# Side-chain changes in a nanobody against a Bacillota cupin

Target, a cupin from Bacillota: MVPLDREGGVFCQTYISDEVLPEAVIPGRKGDHTLCSAILYLISGACFSRMHRLPTEEIFHFYLGDPVEMLQLYPDGTGKVVRMGQDILHGEELQLTVPRGTWQGTRLVPGGQWALLGTSMAPGMEFHDYEDGDQELLIKQYPQFRDLLEHLAGGPIYES

Starting nanobody, numbered sequentially along the chain: QVKLEESGGGLVQAGGSLRLSCAASGSTESLLAMGWFRQAPGKEREFVADINYLRDRAYYADSVKGRFTIYRDNYKNTVYLQMNSLKPEDTAVYYCNAFDGNRQRKYWGQGTQVTVSS

Modelled complex:
């Protein structure tokens, strides 16, 4: 596993199917995709999962550590904040699904030190599927979440 | 930060070939993929090809399968796009991109123009 820094976590792809789905049978995705994939992702310190969108559903699993909060922004202009963690009696989720086409970003609940998550996707995630969220455009579309988006969608989409 | 530098674009006749290259520099330790998108005038940027570094496997949009080949130089963090049997429809600015798994973000190059004349 790669050591953590301020802008990221530790990423480990734990499963990738050797079965392949051709592009023709997976509308809305470009290129062939593996049948399914899974990862472990450790969030610590100041790092977070930046706002992004995927064309495939993503199932999140909370494994260990401090709770996280996820912002989900839907195509109809609505959104919600979901908390994942081990305190299931007080509204934390152990497992949730991010619908395809949902802008998502995840951070530690303030005051936390680390969290270990996993995700699964079918078809498997190919890295060209990943669409970064642009802070200015997202705030324009979802102004009710401006404060959280200033954190989760920092920096420009493209570097020049 | 990751910096991507493209080269190899230019003007070519239909049926011809070009090879693009893209070198990554900076904090490249957690890059999981590198590849190419393209954008024709008035159109949205579209996926062309990339390499998944975890599987060492190339992926292609259907529109370029059989004509384009992507490959990498493992020692130099460089990917190449060999473009054969070029068509006027391939005319676009070609952008290198890379995906950083730990930072969960993409980086983009400045683009290189490919023009295919009939």
């Amino acid at each position: 596993m790669v050591p953590l820094d301020r802008e990221g976590g530790v990423f480990c792809q734990t499963y990738i199917s050797d079965e392949v789905l051709p592009e023709a049978v997976i509308p809305g995705r470009k290129g062939d995709h593996t049948l399914c994939s899974a990862i472990l992702y450790l969030i610590s310190g100041a790092c977070f999962s930046r706002m992004h969108r995927l064309p495939t559903e993503e199932i999140f699993h909370f494994y260990l550590g401090d709770p996280v909060e996820m912002l989900q922004l839907y195509p109809d202009g609505t959104g919600k904040v979901v908390r994942m963690g081990q305190d299931i009696l007080h509204g934390e989720e152990l497992q949730l699904t991010v619908p395809r086409g949902t802008w998502q970003g995840t951070r530690l609940v303030p005051g936390g030190q680390w969290a270990l998550l996993g995700t699964s996707m079918a078809p498997g995630m190919e890295f060209h599927d990943y669409e970064d969220g642009d802070q200015e455009l997202l705030i324009k579309q979802y102004p009710q979440f401006r404060d959280l988006l200033e954190h989760l969608a920092g920096g420009p989409i493209y570097e020049s | 930060q990751v910096k991507l530098e493209e080269s190899g674009g230019g003007l070519v006749q239909a049926g011809g070939s070009l090879r693009l290259s893209c070198a990554a520099s900076g904090s490249t330790e957690s890059l999981l993929a590198m590849g190419w998108f393209r954008q024709a005038p008035g159109k949205e940027r579209e996926f062309v090809a990339d390499i998944n570094y975890l599987r060492d496997r190339a992926y292609y949009a259907d529109s370029v399968k059989g004509r384009f080949t992507i490959y990498r130089d493992n020692y130099k963090n460089t990917v190449y796009l060999q473009m054969n049997s070029l068509k006027p429809e391939d005319t676009a600015v070609y952008y290198c991109n890379a995906f950083d798994g730990n930072r969960q973000r993409k980086y983009w190059g400045q683009g290189t123009q490919v023009t295919v004349s009939s």

The structures and effects described here are model-based predictions, and none has been tested experimentally.

## L32F/D50N

Carrying L32F/D50N, the complex is predicted to be far less stable than the baseline, which is the starting nanobody. L32, in CDR1, rests on target F11 and F127, while D50, in CDR2, lies against target H128 and hydrogen-bonds to it. The variant has no reliable binding pose, so its contacts cannot be read. Added bulk and lost charge arrive together, and neither can be blamed separately. Both changes are dropped.

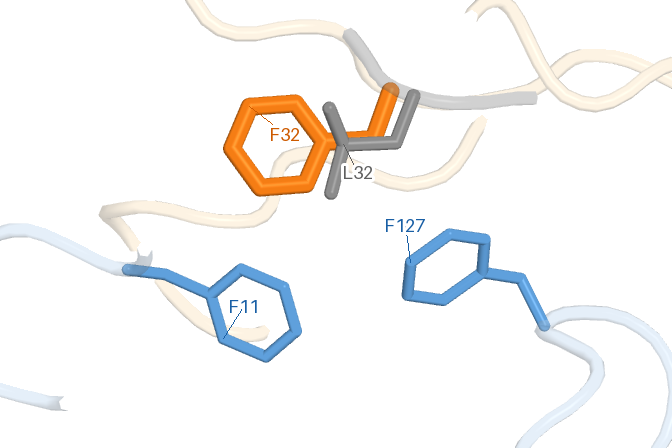
L32F beside target F11 and F127, with the old side chain in gray, the new one in orange and target residues in blue. In every panel, a dashed line is a polar contact in that particular model; only those that persist from model to model count as bonds in the text.

## K106Y

In predicted binding, the K106Y variant is severely impaired. K106, in CDR3, lies along target Y130 and donates hydrogen bonds to the target backbone at H128 and Y130, while its own backbone bonds to target D132. With tyrosine, the model finds no dependable placement for the nanobody. A flexible chain ending in an amine suits a cluster of backbone carbonyls, and a rigid ring probably cannot serve them in the same way. Lysine stays.

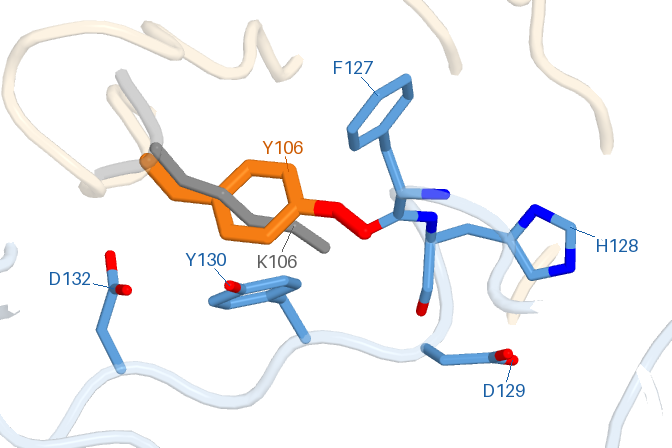
K106Y with target F127, H128, Y130 and D132.

## Y59P

Y59P sends predicted binding sharply upward. In CDR2, Y59 contacts target D32, E126 and H128 and hydrogen-bonds to E126, whereas proline touches only H128. The nanobody shifts, and its R57 now lies against target T34 and forms a salt bridge with E126. Binder D50 loses its hydrogen bond to H128, and binder R105 its packing against target R50.

Removing the large ring may allow a better overall fit, although proline's constraint on the backbone could also contribute. The Y59P design becomes the baseline.

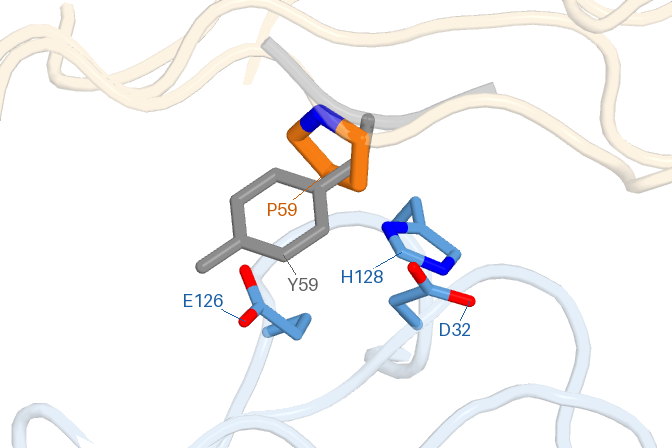
Y59P with target D32, E126 and H128.

## R57K/F99V

Once R57K/F99V is in the sequence, affinity is expected to be much lower. In the baseline, R57 engages target T34 and E126, and F99, in CDR3, sits against the rings of target F127 and Y130. The variant cannot be positioned with confidence. Valine is plausibly too short to cover that aromatic surface, but this design cannot separate the changes. Neither is kept.

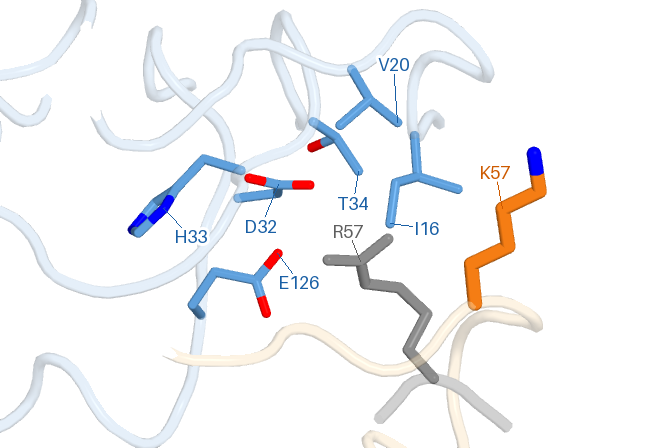
R57K with nearby target residues, including T34 and E126.

## R57K

Computed binding after R57K alone is worse than that of the baseline. Lysine keeps the positive charge but leaves target T34 and E126 and only grazes target D18. Binder R55 takes over the salt bridge to E126, so the contacts do not clearly account for the decline. The milder result suggests that F99V added to the previous loss. Arginine is retained.

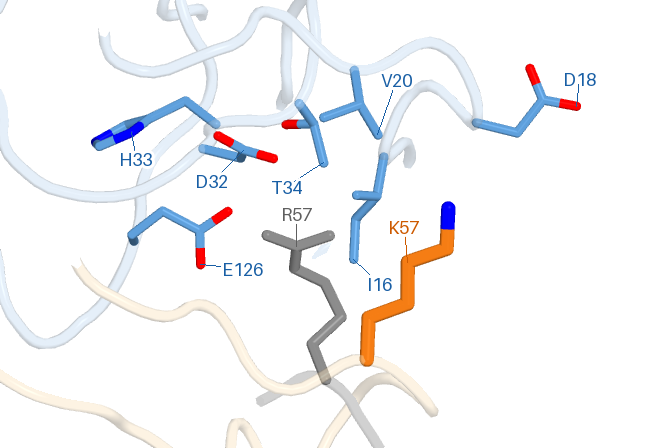
R57K with target D18, T34 and E126 among the surrounding residues.

## R57S

With R57S, binding holds about steady, according to the model. Serine makes no lasting contact with the target, and binder R55 again pairs with target E126. The R57 salt bridge thus appears replaceable, and its loss cannot by itself explain why lysine fares worse. The baseline keeps R57.

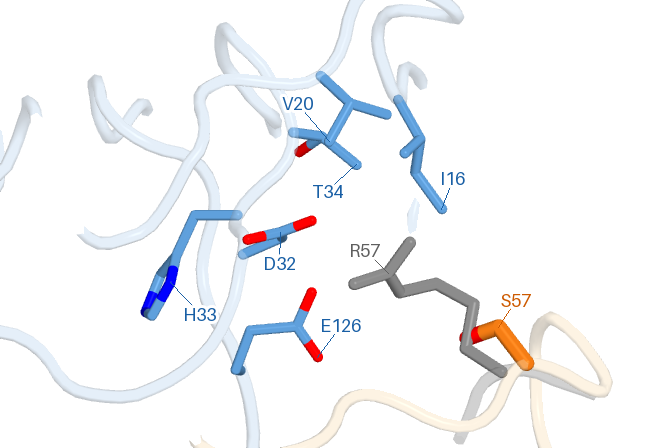
R57S near target D32, T34 and E126.

## F99Y/R103K

Carrying F99Y/R103K, the modelled complex appears about as stable as the baseline. Tyrosine preserves the contacts of F99 with target F127 and Y130, consistent with a site that accommodates either ring. Nearby in CDR3, R103 only brushes target R50, I157 and Y158, while lysine settles against Y158. The pair conserves both aromatic character and charge, and it is not adopted.

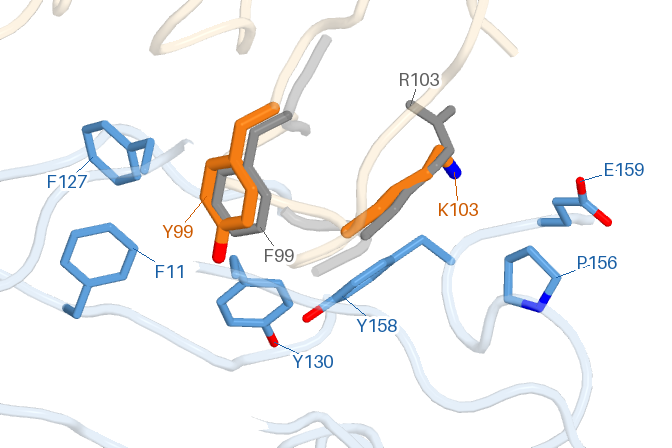
F99Y/R103K with target F11, F127, Y130 and Y158.

## N102Y

As far as predicted binding goes, the N102Y variant is essentially unchanged. N102, in CDR3, touches target Y158 and hydrogen-bonds to it. Tyrosine gives up that bond but contacts both Y158 and target D5. Extra surface may offset the lost polar interaction, and the baseline stands.

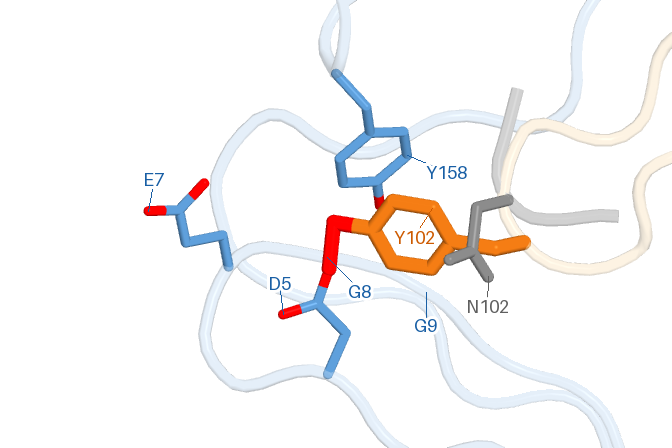
N102Y with target residues including D5 and Y158.

## Q104W/R105K

The predicted effect of Q104W/R105K on binding is downward. Q104, in CDR3, fits against target V10 and I157 and hydrogen-bonds to target Y41 and the backbone of target R50. Tryptophan instead contacts target F11, I39 and Y130, and of the hydrogen bonds only that from its backbone to Y130 survives. Lysine at 105 moves away from the like charge of target R50 and skims target Y130 and D132.

Elsewhere, binder F47 gains contact with target G31, and binder K106 loses its bond to the backbone of target F127. The hydrophobic gains may not repay the polar losses, though neither change is isolated here. Both are discarded.

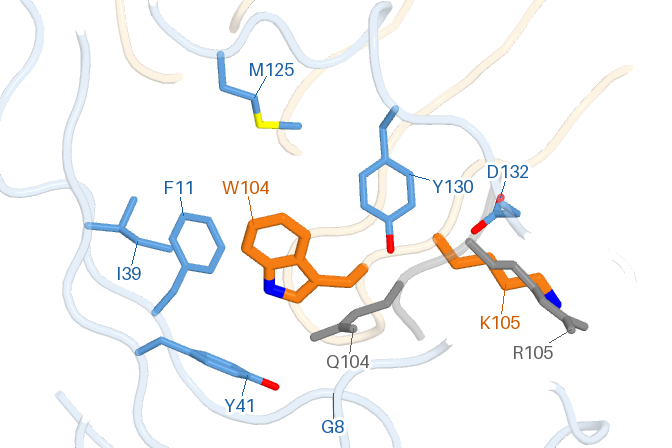
Q104W/R105K with target F11, I39, Y41, Y130 and D132.

## L32Y

Once L32Y is in place, expected affinity is about the same. Tyrosine keeps leucine's contacts with target F11 and F127 and adds a hydrogen bond to the F11 backbone. The site evidently has room for a ring, but the new bond may only repay the cost of taking the hydroxyl out of water. Leucine remains.

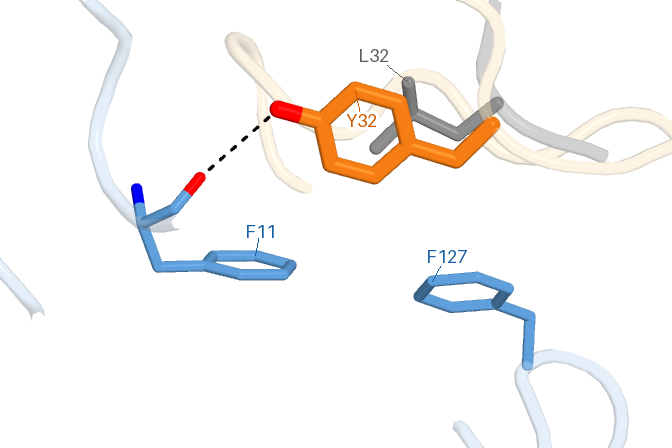
L32Y with target F11 and F127.

## L32F/R55K

Modelled binding after L32F/R55K is on par with that of the baseline. Phenylalanine, like leucine, rests on target F11 and F127. In CDR2, lysine preserves the contact of R55 with target I16 but loses its hydrogen bond to the backbone of target Q13.

Tolerance of L32F here casts suspicion on D50N in the first design, although the baseline has since changed. The pair is not carried forward.

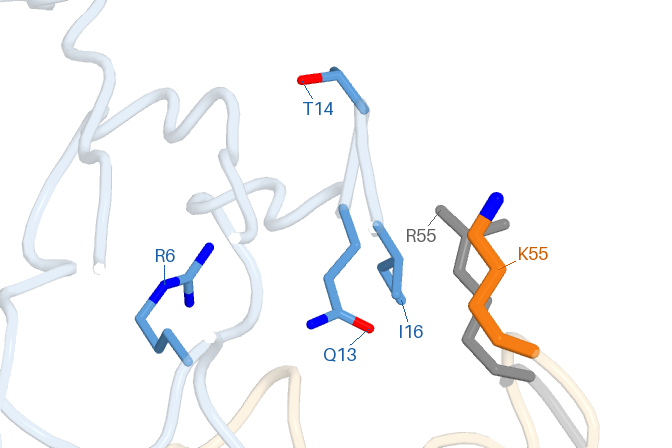
R55K with target R6, Q13, T14 and I16.

## R105K

With R105K alone, the model shows binding staying roughly level. R105, in CDR3, sits near the positive charge of target R50, whereas lysine makes only glancing contact with target D132. This neutral result points to tryptophan as the likelier cause of the Q104W/R105K loss. R105 is retained.

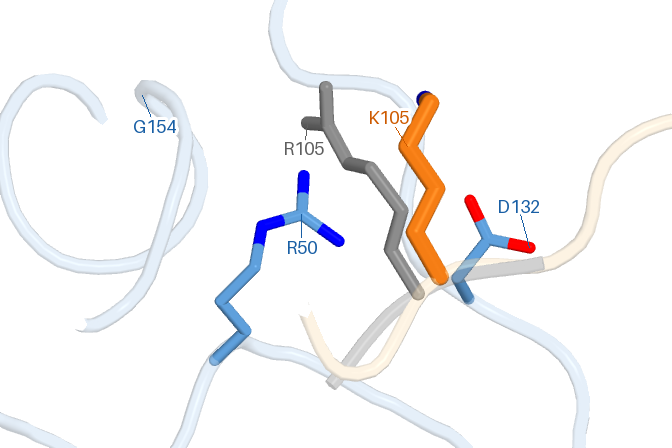
R105K with target R50, D132 and G154.

## N52F

Carrying N52F, the complex is computed to be far less stable than the baseline. Both asparagine and phenylalanine at this CDR2 position touch target F127, but the surroundings change. Binder L54 loses contact with F127, binder Q104 its hydrogen bond to target Y41, and binder K106 its bond to the backbone of target H128.

New hydrogen bonds, from binder D50 to H128 and binder N102 to the target F11 backbone, do not compensate. The larger ring probably disturbs how the loops sit around F127, and the change is rejected.

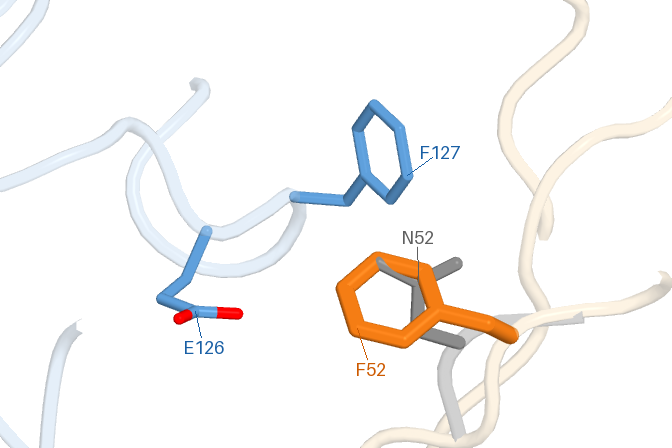
N52F with target E126 and F127.

## N52G/K106S

In terms of predicted binding, the N52G/K106S variant is impaired. Glycine loses the contact of N52 with target F127. Serine keeps the main-chain bond to target D132, but lacks lysine's packing on target Y130 and its bonds to the target backbone at F127, H128 and Y130.

Binder L54 again leaves F127, and binder Q104 loses its bond to target Y41. Binder D50 bonds to H128 but approaches the like-charged target E126, which pairs with binder R55. Either shortened residue could be responsible, and neither is kept.

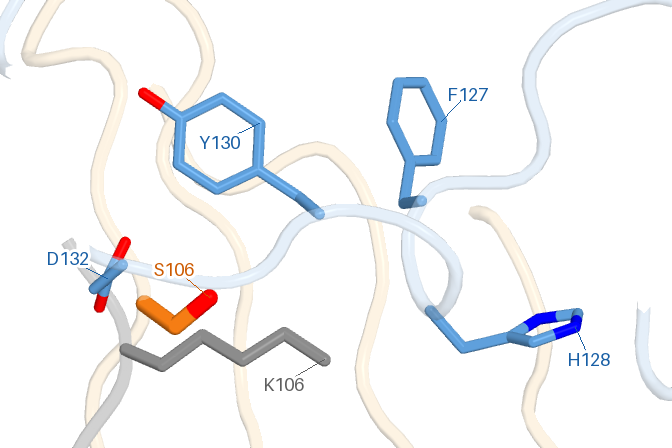
K106S with target F127, H128, Y130 and D132.

## N102D/R103E

N102D/R103E moves predicted binding upward. N102 contacts only target Y158, whereas aspartate forms a salt bridge with target R6 and bonds to Y158 through its backbone. R103 makes little contact, whereas glutamate forms both a salt bridge and a backbone hydrogen bond with target R50. Binder Q104 also gains contact with target F11.

Matching acidic side chains to the target's arginines is the likely explanation, although the share of each change is unknown. Both are kept.

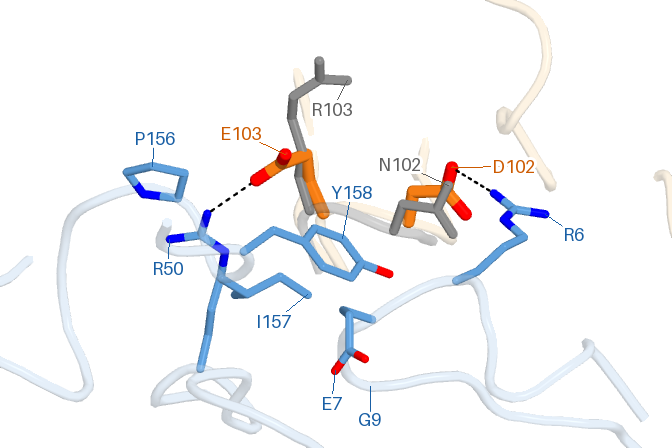
N102D/R103E with target R6, R50, I157 and Y158.

## What the predictions favor

The best design overall is Y59P/N102D/R103E, predicted to bind far better than the starting nanobody.

Final sequence: QVKLEESGGGLVQAGGSLRLSCAASGSTESLLAMGWFRQAPGKEREFVADINYLRDRAPYADSVKGRFTIYRDNYKNTVYLQMNSLKPEDTAVYYCNAFDGDEQRKYWGQGTQVTVSS

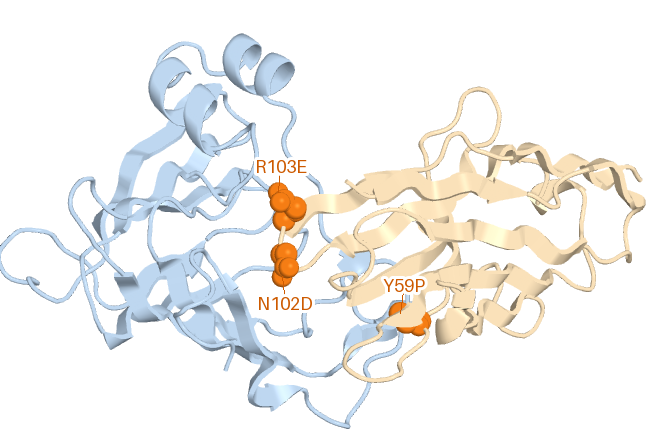
The final complex, with the target in pale blue, the nanobody in pale orange and side chains that differ from the start as orange spheres.

The modelled interface centers on target F127, H128 and Y130. Binder L32, A33, N52, L54 and F99 surround F127, while F37, F47, D50 and P59 meet H128. Here the predictions favor proline over tyrosine at 59, asparagine at 52, an aromatic ring at 99 and probably aspartate at 50. Position 32 accepts leucine or an aromatic residue.

In CDR3, they favor lysine at 106 for the target's backbone carbonyls, glutamine at 104 beside target Y41, and acidic residues at 102 and 103 facing target R6 and R50. Binder positions 55 and 105 tolerate lysine, and 57 accepts arginine or serine.

The changes to avoid are bulky rings at 52, 106 and probably 104, lysine at 57, and probably valine at 99. Shortening 52 and 106 together is also disfavored.